Q: Which surface of the target does this 68-residue minibinder cover? The target is a DUF2750 domain-containing protein from Pseudomonadota, or possibly one domain of it.

Target sequence: MAVHREKIESVLRLDARARFDYFIRRIADSEVVWGLFDTGWATASADGRIAIPVWPEQDFAAICVDAQWACFHPEAIPLDAFLTRWLPGMAKDRRLCAVFPVPAGRGHLVSPPDLLASIRSESSQYE

Starting binder: NEVRIPRLPQDDLREIARGFFEDPANAGEPEYPPVFVDVEPDEVIFRPSSAGYRAAILRALEAWRARQ

The two are predicted to dock like this:
């Protein structure tokens, strides 16, 4: 029982780049991305731009509900929909991705095309 | 092309959103989100992904206000 909690705590202590690398590996394996939803999908501000926060697992998204996004709940996004619908749409809307925010630190900011390339590169390893 | 409204009780916001997502103009909706939202202490900011979705939000707000 304590092993899962210790894993969560160790991942939360990673810096933003290491959390980004964890996110890429995790979603390529699980084929699901997590966002926060209530009356619409959550956003974050990043240097005067709109960024969309995403998480590798439900529990990590849920931890952030008690901080910045109190009214939201974790919602699953199929990886295929994320790659083929979300990232292209976000690129057209000039929105960034905020990958894996935690209460102690901001997510890794990345453009939708760059994130798409990173995910597809990782996913090719499972062929 | 955001839509800003005063902060309302969360149940009222959910009722407005239900009207928006159930709007017949959204039938066959693509998987890309039609709206993103910021909830601030004093206001709510809907960020529609198109002029059509913006219009649907405005219709949902009008319908909700008429029921008050």
């Amino acid at each position: 029982m304590a092993v899962h909690r210790e894993k969560i705590e160790s991942v939360l202590r990673l810096d933003a780049r290491a959390r980004f690398d964890y996110f890429i590996r995790r979603i390529a394996d699980s084929e699901v991305v997590w966002g926060l939803f209530d009356t619409g999908w959550a956003t974050a501000s990043a240097d005067g731009r709109i960024a969309i926060p995403v998480w590798p697992e439900q529990d990590f998204a849920a931890i952030c509900v008690d901080a910045q996004w109190a009214c939201f709940h974790p919602e699953a996004i199929p990886l295929d929909a994320f790659l083929t619908r979300w990232l292209p749409g976000m690129a057209k809307d000039r929105r960034l991705c905020a990958v894996f925010p935690v209460p102690a630190g901001r997510g890794h900011l990345v453009s939708p095309p760059d994130l798409l390339a990173s995910i597809r590169s990782e996913s090719s390893q499972y062929e | 092309n955001e839509v800003r409204i005063p902060r309302l009780p969360q149940d009222d916001l959910r009722e407005i959103a239900r009207g928006f997502f159930e709007d017949p103009a959204n039938a066959g909706e693509p998987e890309y989100p039609p709206v993103f939202v910021d909830v601030e202490p004093d206001e709510v900011i809907f960020r529609p992904s198109s002029a059509g979705y913006r219009a649907a939000i405005l219709r949902a707000l009008e319908a909700w206000r008429a029921r008050q």

A: It covers the target's loop from Asp38 to Thr43, with Cys71 and Phe72 on one side and Ile50, Ile52 and the helix bearing Arg85 and Trp86 on the other. The binder's second strand pairs with the backbone of target Trp41, its first helix lies against target Asp38 and Thr39, and its loop around Tyr32 meets the target helix. All structures and outcomes here are computed predictions, not laboratory measurements.

Q: Each trial mutates the best binder so far, the incumbent. What does V35R do?

A: Binder Val35, in the second strand, shares a backbone hydrogen bond with target Trp41. The variant is far inferior by the score, and no reliable pose emerges. Valine favors a strand conformation, so arginine may support that pairing less well.

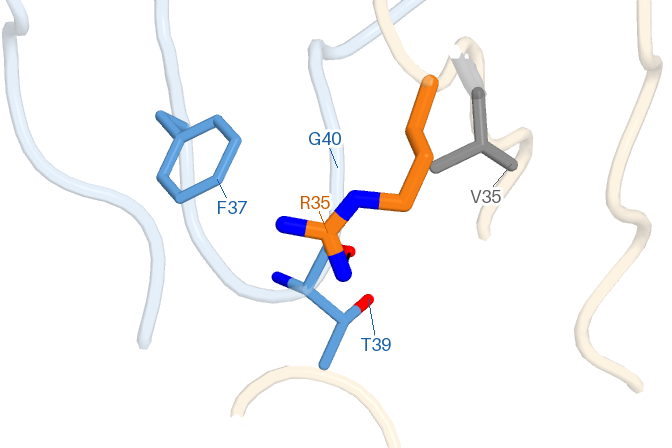
V35R near target Phe37, Thr39 and Gly40, with the old side chain gray, the new one orange and target residues blue. In every panel, a dashed line is a polar contact in that particular model; the text counts only contacts that most of the models share.

Q: What about E31S?

A: Glu31, in the binder's loop, rests against target Arg85. This mutation is superior by the score and enters the incumbent. Serine only grazes Arg85, while binder Phe21 gains contact with target Thr39. These small shifts do not clearly explain the improvement.

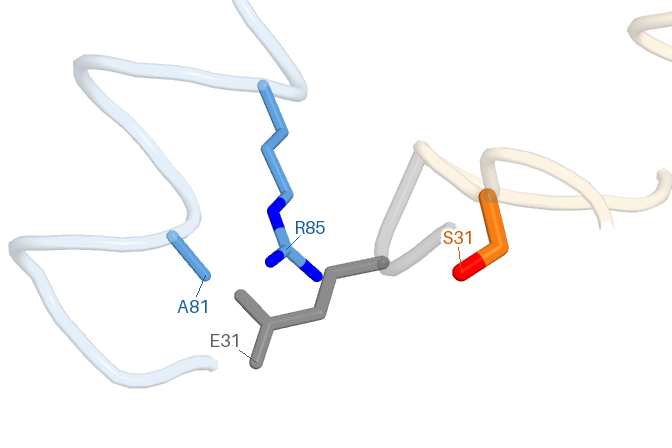
E31S beside target Ala81 and Arg85.

Q: How does V39P+R47T fare?

A: Binder Val39, in the second strand, touches target Phe72, and binder Arg47, in the third, touches target Ile50. By the score the pair is far inferior, and the binder cannot be placed with confidence. Proline lacks a backbone NH and may disrupt the strand, though either mutation could be responsible.

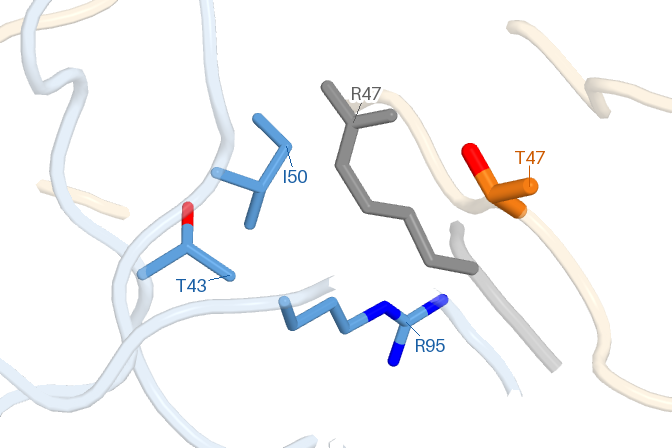
R47T laid onto the earlier design's pose, near target Thr43, Ile50 and Arg95.

Q: And R14L+P33G+F36V?

A: Arg14, in the binder's first helix, forms a salt bridge with target Asp38. The binder's loop residue Pro33 and strand residue Phe36 both contact target Trp41 and Trp86, and Phe36 also reaches target Thr43, Ile52 and Arg95. The result is far inferior by the score, with no dependable pose. Losing a charge, a rigid residue or an aromatic ring could each contribute.

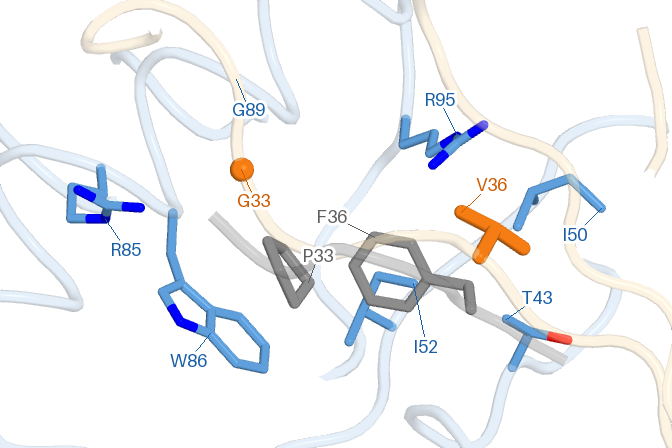
F36V+P33G with target residues including Ile52, Trp86 and Arg95.

Q: What happens with V37I?

A: Binder Val37 lies against target Gly40 and Phe72 and pairs its backbone with target Trp41. Although it adds just one carbon, the mutation is far inferior by the score. Isoleucine keeps those contacts, and both it and binder Arg14 now touch target Thr39, so the contacts leave the drop unexplained.

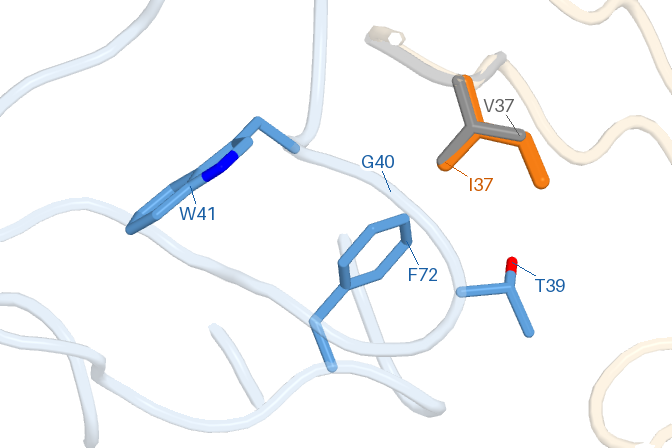
V37I among target Thr39, Gly40, Trp41 and Phe72.

Q: Where does D11S+Y32D+R47W land?

A: Binder Asp11, in the first helix, has no steady partner. Binder Tyr32 lies on target Trp86 and Gly89, and binder Arg47 on target Ile50. The score rates this combination far inferior. Ser11 stays free and Trp47 keeps the Ile50 contact, but Asp32 trades its packing for a salt bridge with target Lys92. The lost ring is a plausible cause, though it is not isolated.

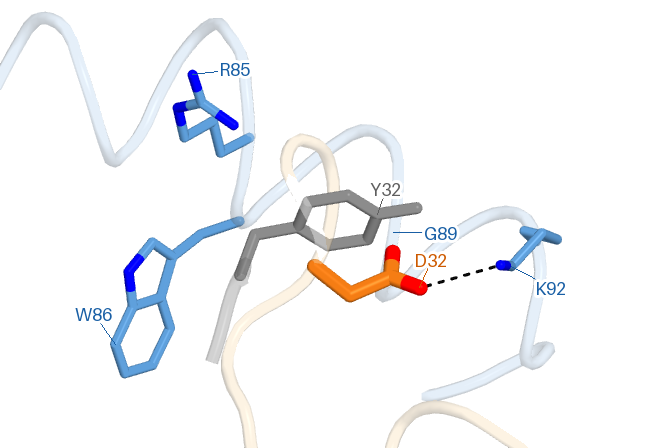
Y32D near target Arg85, Trp86, Gly89 and Lys92.

Q: What about D38R, at the binder's own Asp38?

A: That second-strand residue just brushes target Thr43. Arginine there is far inferior by the score and leaves the pose uncertain. Its length or reversed charge may be unsuitable, but so light a contact explains little.

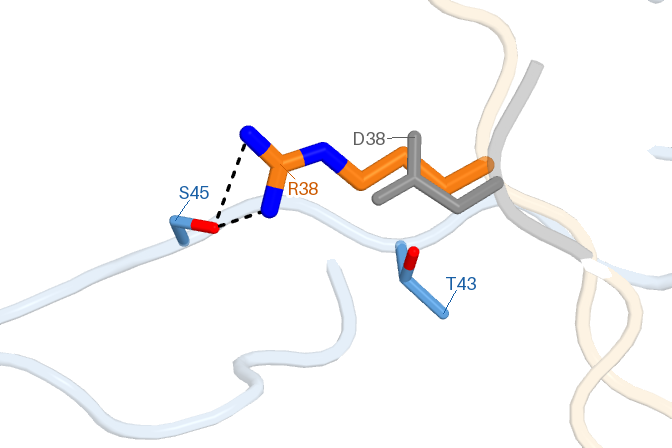
D38R beside target Thr43 and Ser45.

Q: How does E62R compare?

A: Glu62, in the binder's second helix, makes no lasting target contact. The variant is about level by the score, so the incumbent stays. Arg62 also has no partner, which probably explains the tolerance, although binder Phe21 loses contact with target Thr39.

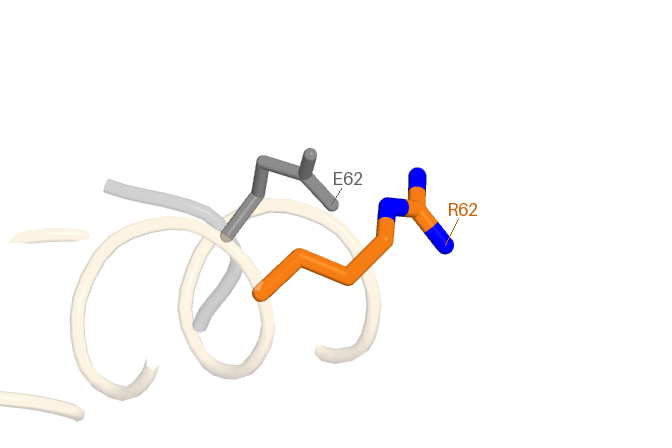
E62R, with no target residue close enough to be drawn.

Q: What comes of F21Y+P24I+V37I?

A: In the binder's first helix, Phe21 touches target Phe37, Thr39 and Gly40, while Pro24 has no steady partner. Binder Val37 still sits on target Gly40 and Phe72. This set is superior by the score, and all three mutations join E31S in the incumbent.

Tyr21 adds a hydrogen bond to the backbone of target Thr39, Ile37 extends its backbone pairing to target Thr43, and binder Arg14 reaches Thr39. Since V37I alone fares poorly, its effect seems to depend on context. The tyrosine hydroxyl may help, but no single mutation can take the credit.

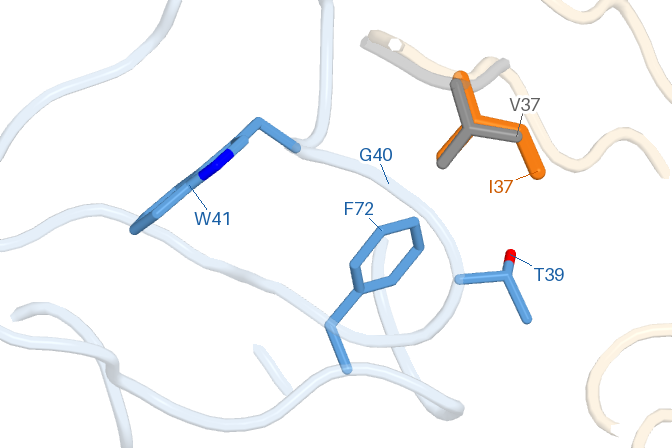
V37I with target Thr39, Gly40, Trp41 and Phe72.

Q: And Y32W+F36Y+D38E?

A: Binder Tyr32 now contacts target Trp86, Gly89 and Met90, with hydrogen bonds to target Asp93 and the Met90 backbone. Binder Phe36 occupies its site by the two target tryptophans, and binder Asp38 hydrogen-bonds to target Thr43. The variant proves far inferior by the score.

Trp32 touches target Arg85 and Trp86 without those hydrogen bonds, Tyr36 loses both tryptophans, and Glu38 scarcely reaches Thr43. Binder Ser31 also leaves target Arg85. These sites may be too closely fitted for larger relatives of their residues.

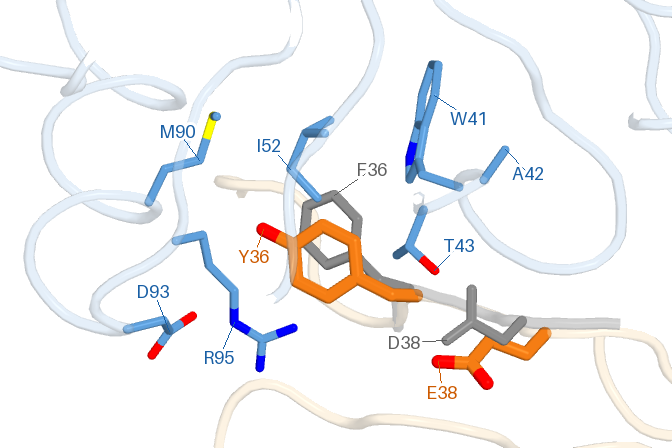
F36Y+D38E with target residues including Trp41, Thr43, Ile52 and Arg95.

Q: What does F36K do on its own?

A: Binder Phe36 nestles among target Trp41, Thr43, Ile52, Trp86 and Arg95. Lysine is far inferior by the score, with no trustworthy pose. A flexible, positive side chain probably cannot replace a ring in this largely hydrophobic site beside an arginine.

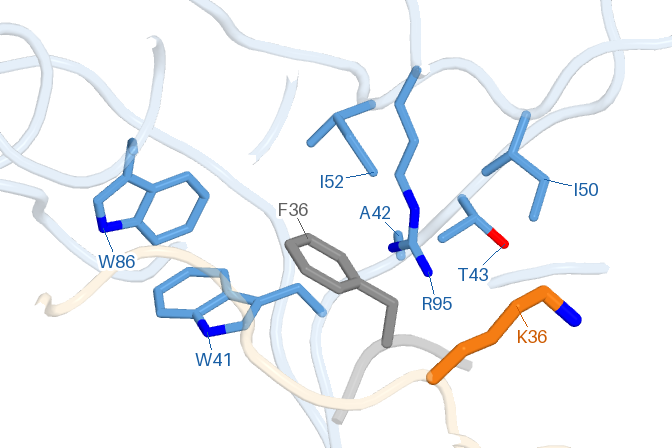
F36K with target residues including Trp41, Ile52, Trp86 and Arg95.

Q: How about A17L+V39I+R47Q?

A: Binder Ala17, in the first helix, touches target Thr39. Binder Val39 touches target Cys71 and Phe72, and binder Arg47 meets target Ile50. Together the mutations are far inferior by the score.

Leu17 and Gln47 keep their partners, while Ile39 retains only Phe72. Binder Tyr32, Gln47, Pro48 and Ser49 gain hydrogen bonds to target Arg95. However, binder Val35, Ile37 and Asp38 lose their links to target Trp41, Phe72 and Thr43, respectively. The new bonds apparently fail to make up for a less well seated strand.

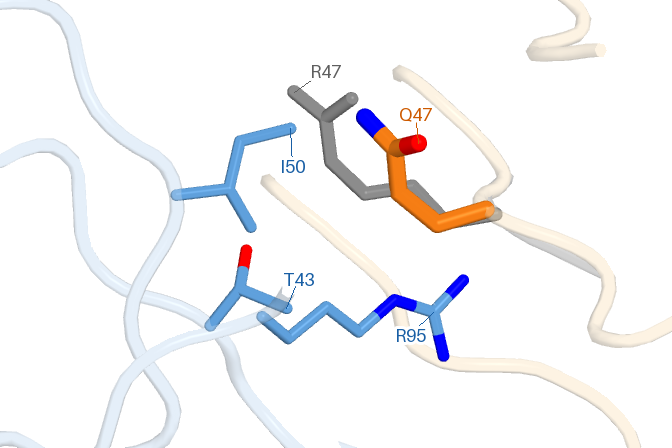
R47Q near target Thr43, Ile50 and Arg95.

Q: What is the outcome for Q10N+A17S+P48A?

A: In the binder's first helix, Gln10 hydrogen-bonds to target Asp38 and touches target Cys71, while Ala17 meets target Thr39. Binder Pro48, in the third strand, skims target Arg95. This trial comes out far inferior by the score.

Ser17 and Ala48 keep similar contacts, but Asn10 loses the hydrogen bond, perhaps through shorter reach. Target Thr43 bonds to the backbone of binder Ile37 in place of binder Asp38, and binder Val39 leaves Cys71. The cost cannot be assigned to one mutation.

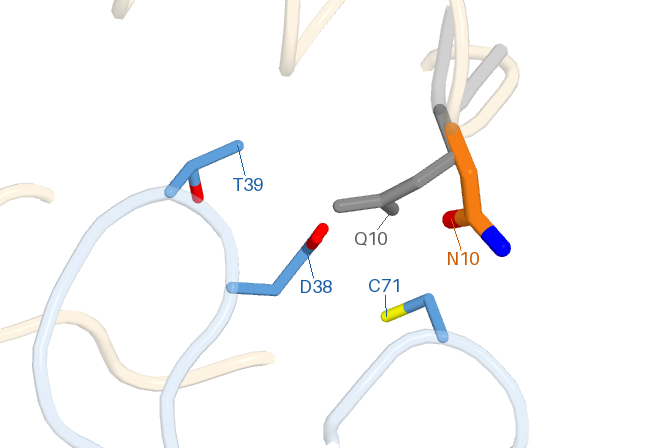
Q10N beside target Asp38, Thr39 and Cys71.

Q: What follows from S49H?

A: Ser49, in a binder loop, lightly touches target Asp93 and Arg95. By the score, histidine is far inferior. It hydrogen-bonds to Asp93 while binder Tyr32 loses its own bond there, suggesting competition for one partner. Binder Phe36 also loses Arg95, and binder Val39 loses target Cys71.

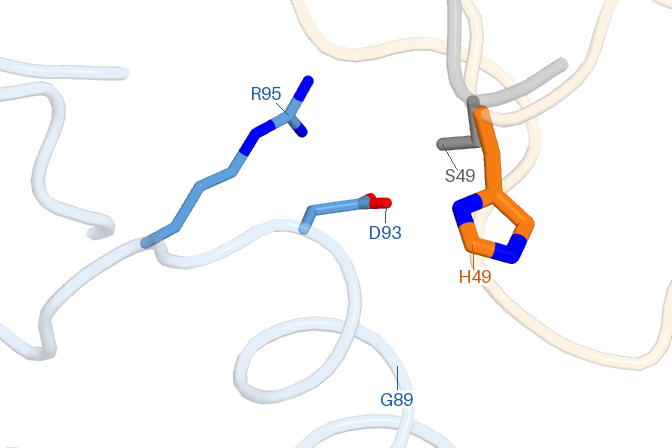
S49H near target Gly89, Asp93 and Arg95.

Q: And Q10T?

A: Binder Gln10 spans target Asp38 and Cys71, hydrogen-bonding to the former. The mutation is inferior by the score. Threonine hardly reaches either, and binder Val39 loses Cys71, although the backbone of binder Ile37 gains a bond to target Thr43. As with asparagine, the side chain seems too short.

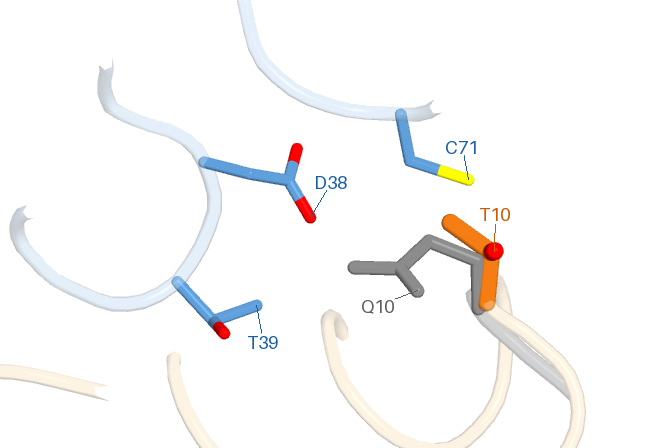
Q10T with target Asp38, Thr39 and Cys71.

Q: What does L13I change?

A: Leu13, in the binder's first helix, makes only glancing contact with target Thr39. The score is essentially unchanged, and the mutation is not kept. Ile13 settles against Thr39 as binder Tyr21 loses its packing there, so the effects may cancel.

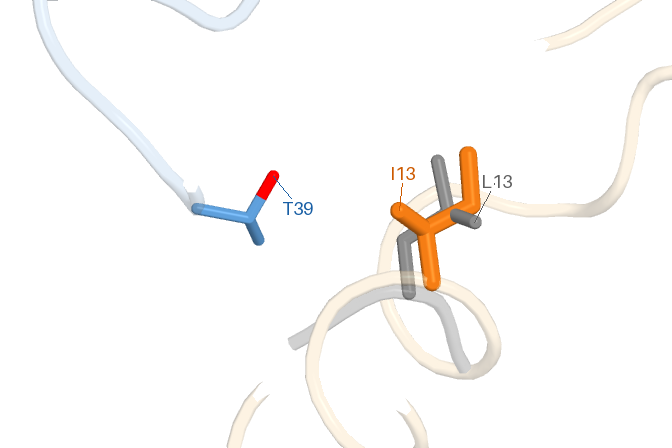
L13I beside target Thr39.

Q: How does P33F turn out?

A: Binder Pro33 rests on target Trp41 and Trp86. Phenylalanine is far inferior by the score, and the prediction finds no convincing placement. Proline's compact ring probably both shapes the loop and fits the tryptophans in a way that a larger ring cannot.

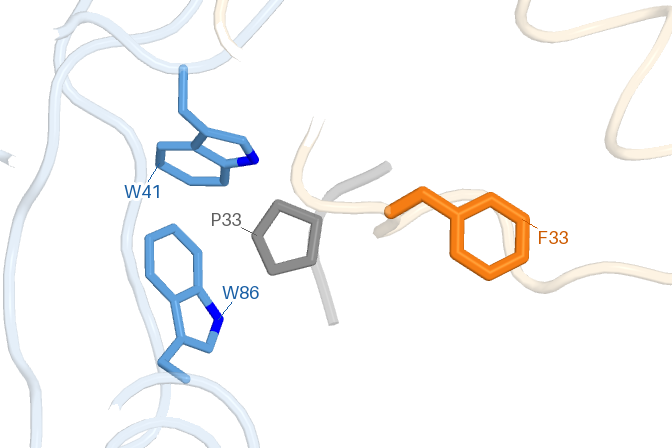
P33F laid onto the earlier design's pose, beside target Trp41 and Trp86.

Q: What about S31E+V39I?

A: Binder Ser31 now lies against target Arg85, and binder Val39 against target Cys71 and Phe72. The pair is superior by the score and is carried into the incumbent.

Glu31 forms a salt bridge with Arg85 and a backbone hydrogen bond to target Trp86, while Ile39 keeps both its partners. Binder Tyr32 gains contact with Arg85, and binder Tyr21 loses packing on target Thr39. The starting glutamate lacks this salt bridge, which may reconcile the result with E31S, but the larger hydrophobic Ile39 could also be responsible.

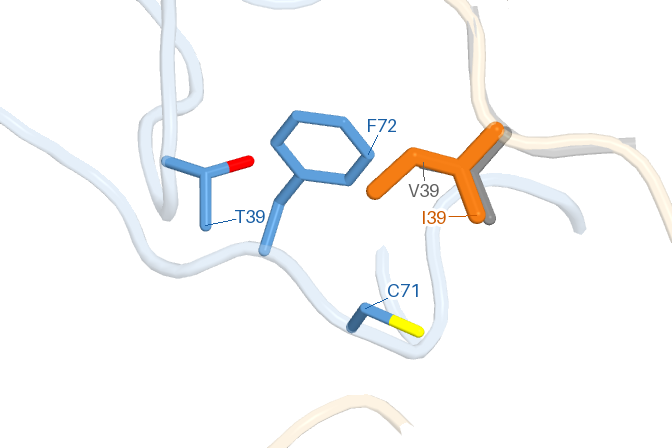
V39I near target Thr39, Cys71 and Phe72.

Q: And E31V+P33N?

A: Binder Glu31 holds target Arg85 and Trp86, and binder Pro33 lies on target Trp41 and Trp86. The score marks this variant as far inferior. Neither new residue keeps a steady contact. Binder Tyr32 loses its packing on Trp86 and its hold on target Gly89, though its backbone bonds to Trp86. Binder Pro34 picks up Trp86, and binder Phe36 picks up target Met90. The loop seems to shift without its charge and its proline.

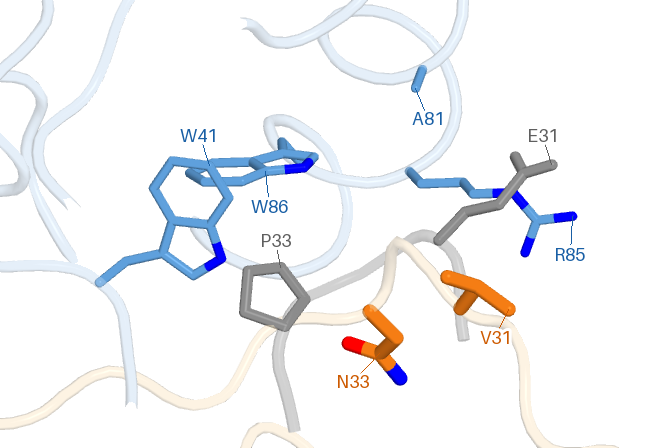
E31V+P33N with target Trp41, Ala81, Arg85 and Trp86.

Q: Which design is best overall?

A: It carries F21Y+P24I+V37I+V39I, with binder position 31 back at glutamate. It is far superior to the start by the score, and its interface is predicted with confidence.

Its sequence: NEVRIPRLPQDDLREIARGFYEDIANAGEPEYPPVFIDIEPDEVIFRPSSAGYRAAILRALEAWRARQ

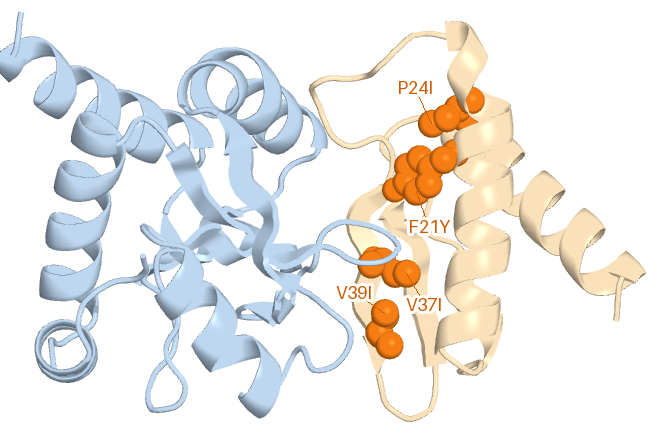
The final complex, with the target pale blue, the binder pale orange and side chains that differ from the start as orange spheres.

Q: What does this target want from a binder?

A: The predictions favor a strand paired with target Trp41 through binder positions 35 and 37, with Phe36 in the hydrophobic site by target Trp41, Ile52 and Trp86. Branched hydrophobic residues at binder positions 37 and 39 cover target Phe72, although isoleucine appears in improved designs only in certain combinations.

In the binder's loop, they favor Pro33 against the tryptophans and Tyr32 along the target helix, with Glu31 where it can pair with target Arg85. In the first helix, the favored design has Gln10 and Arg14 reaching target Asp38, and Ala17 and Tyr21 meeting target Thr39.

The predictions disfavor positive charges at binder positions 35, 36 and 38, shorter side chains at 10, histidine at 49, and the replacements tried for Tyr32 and Pro33. They also argue against adding hydrogen bonds at the expense of existing strand pairing or aromatic packing.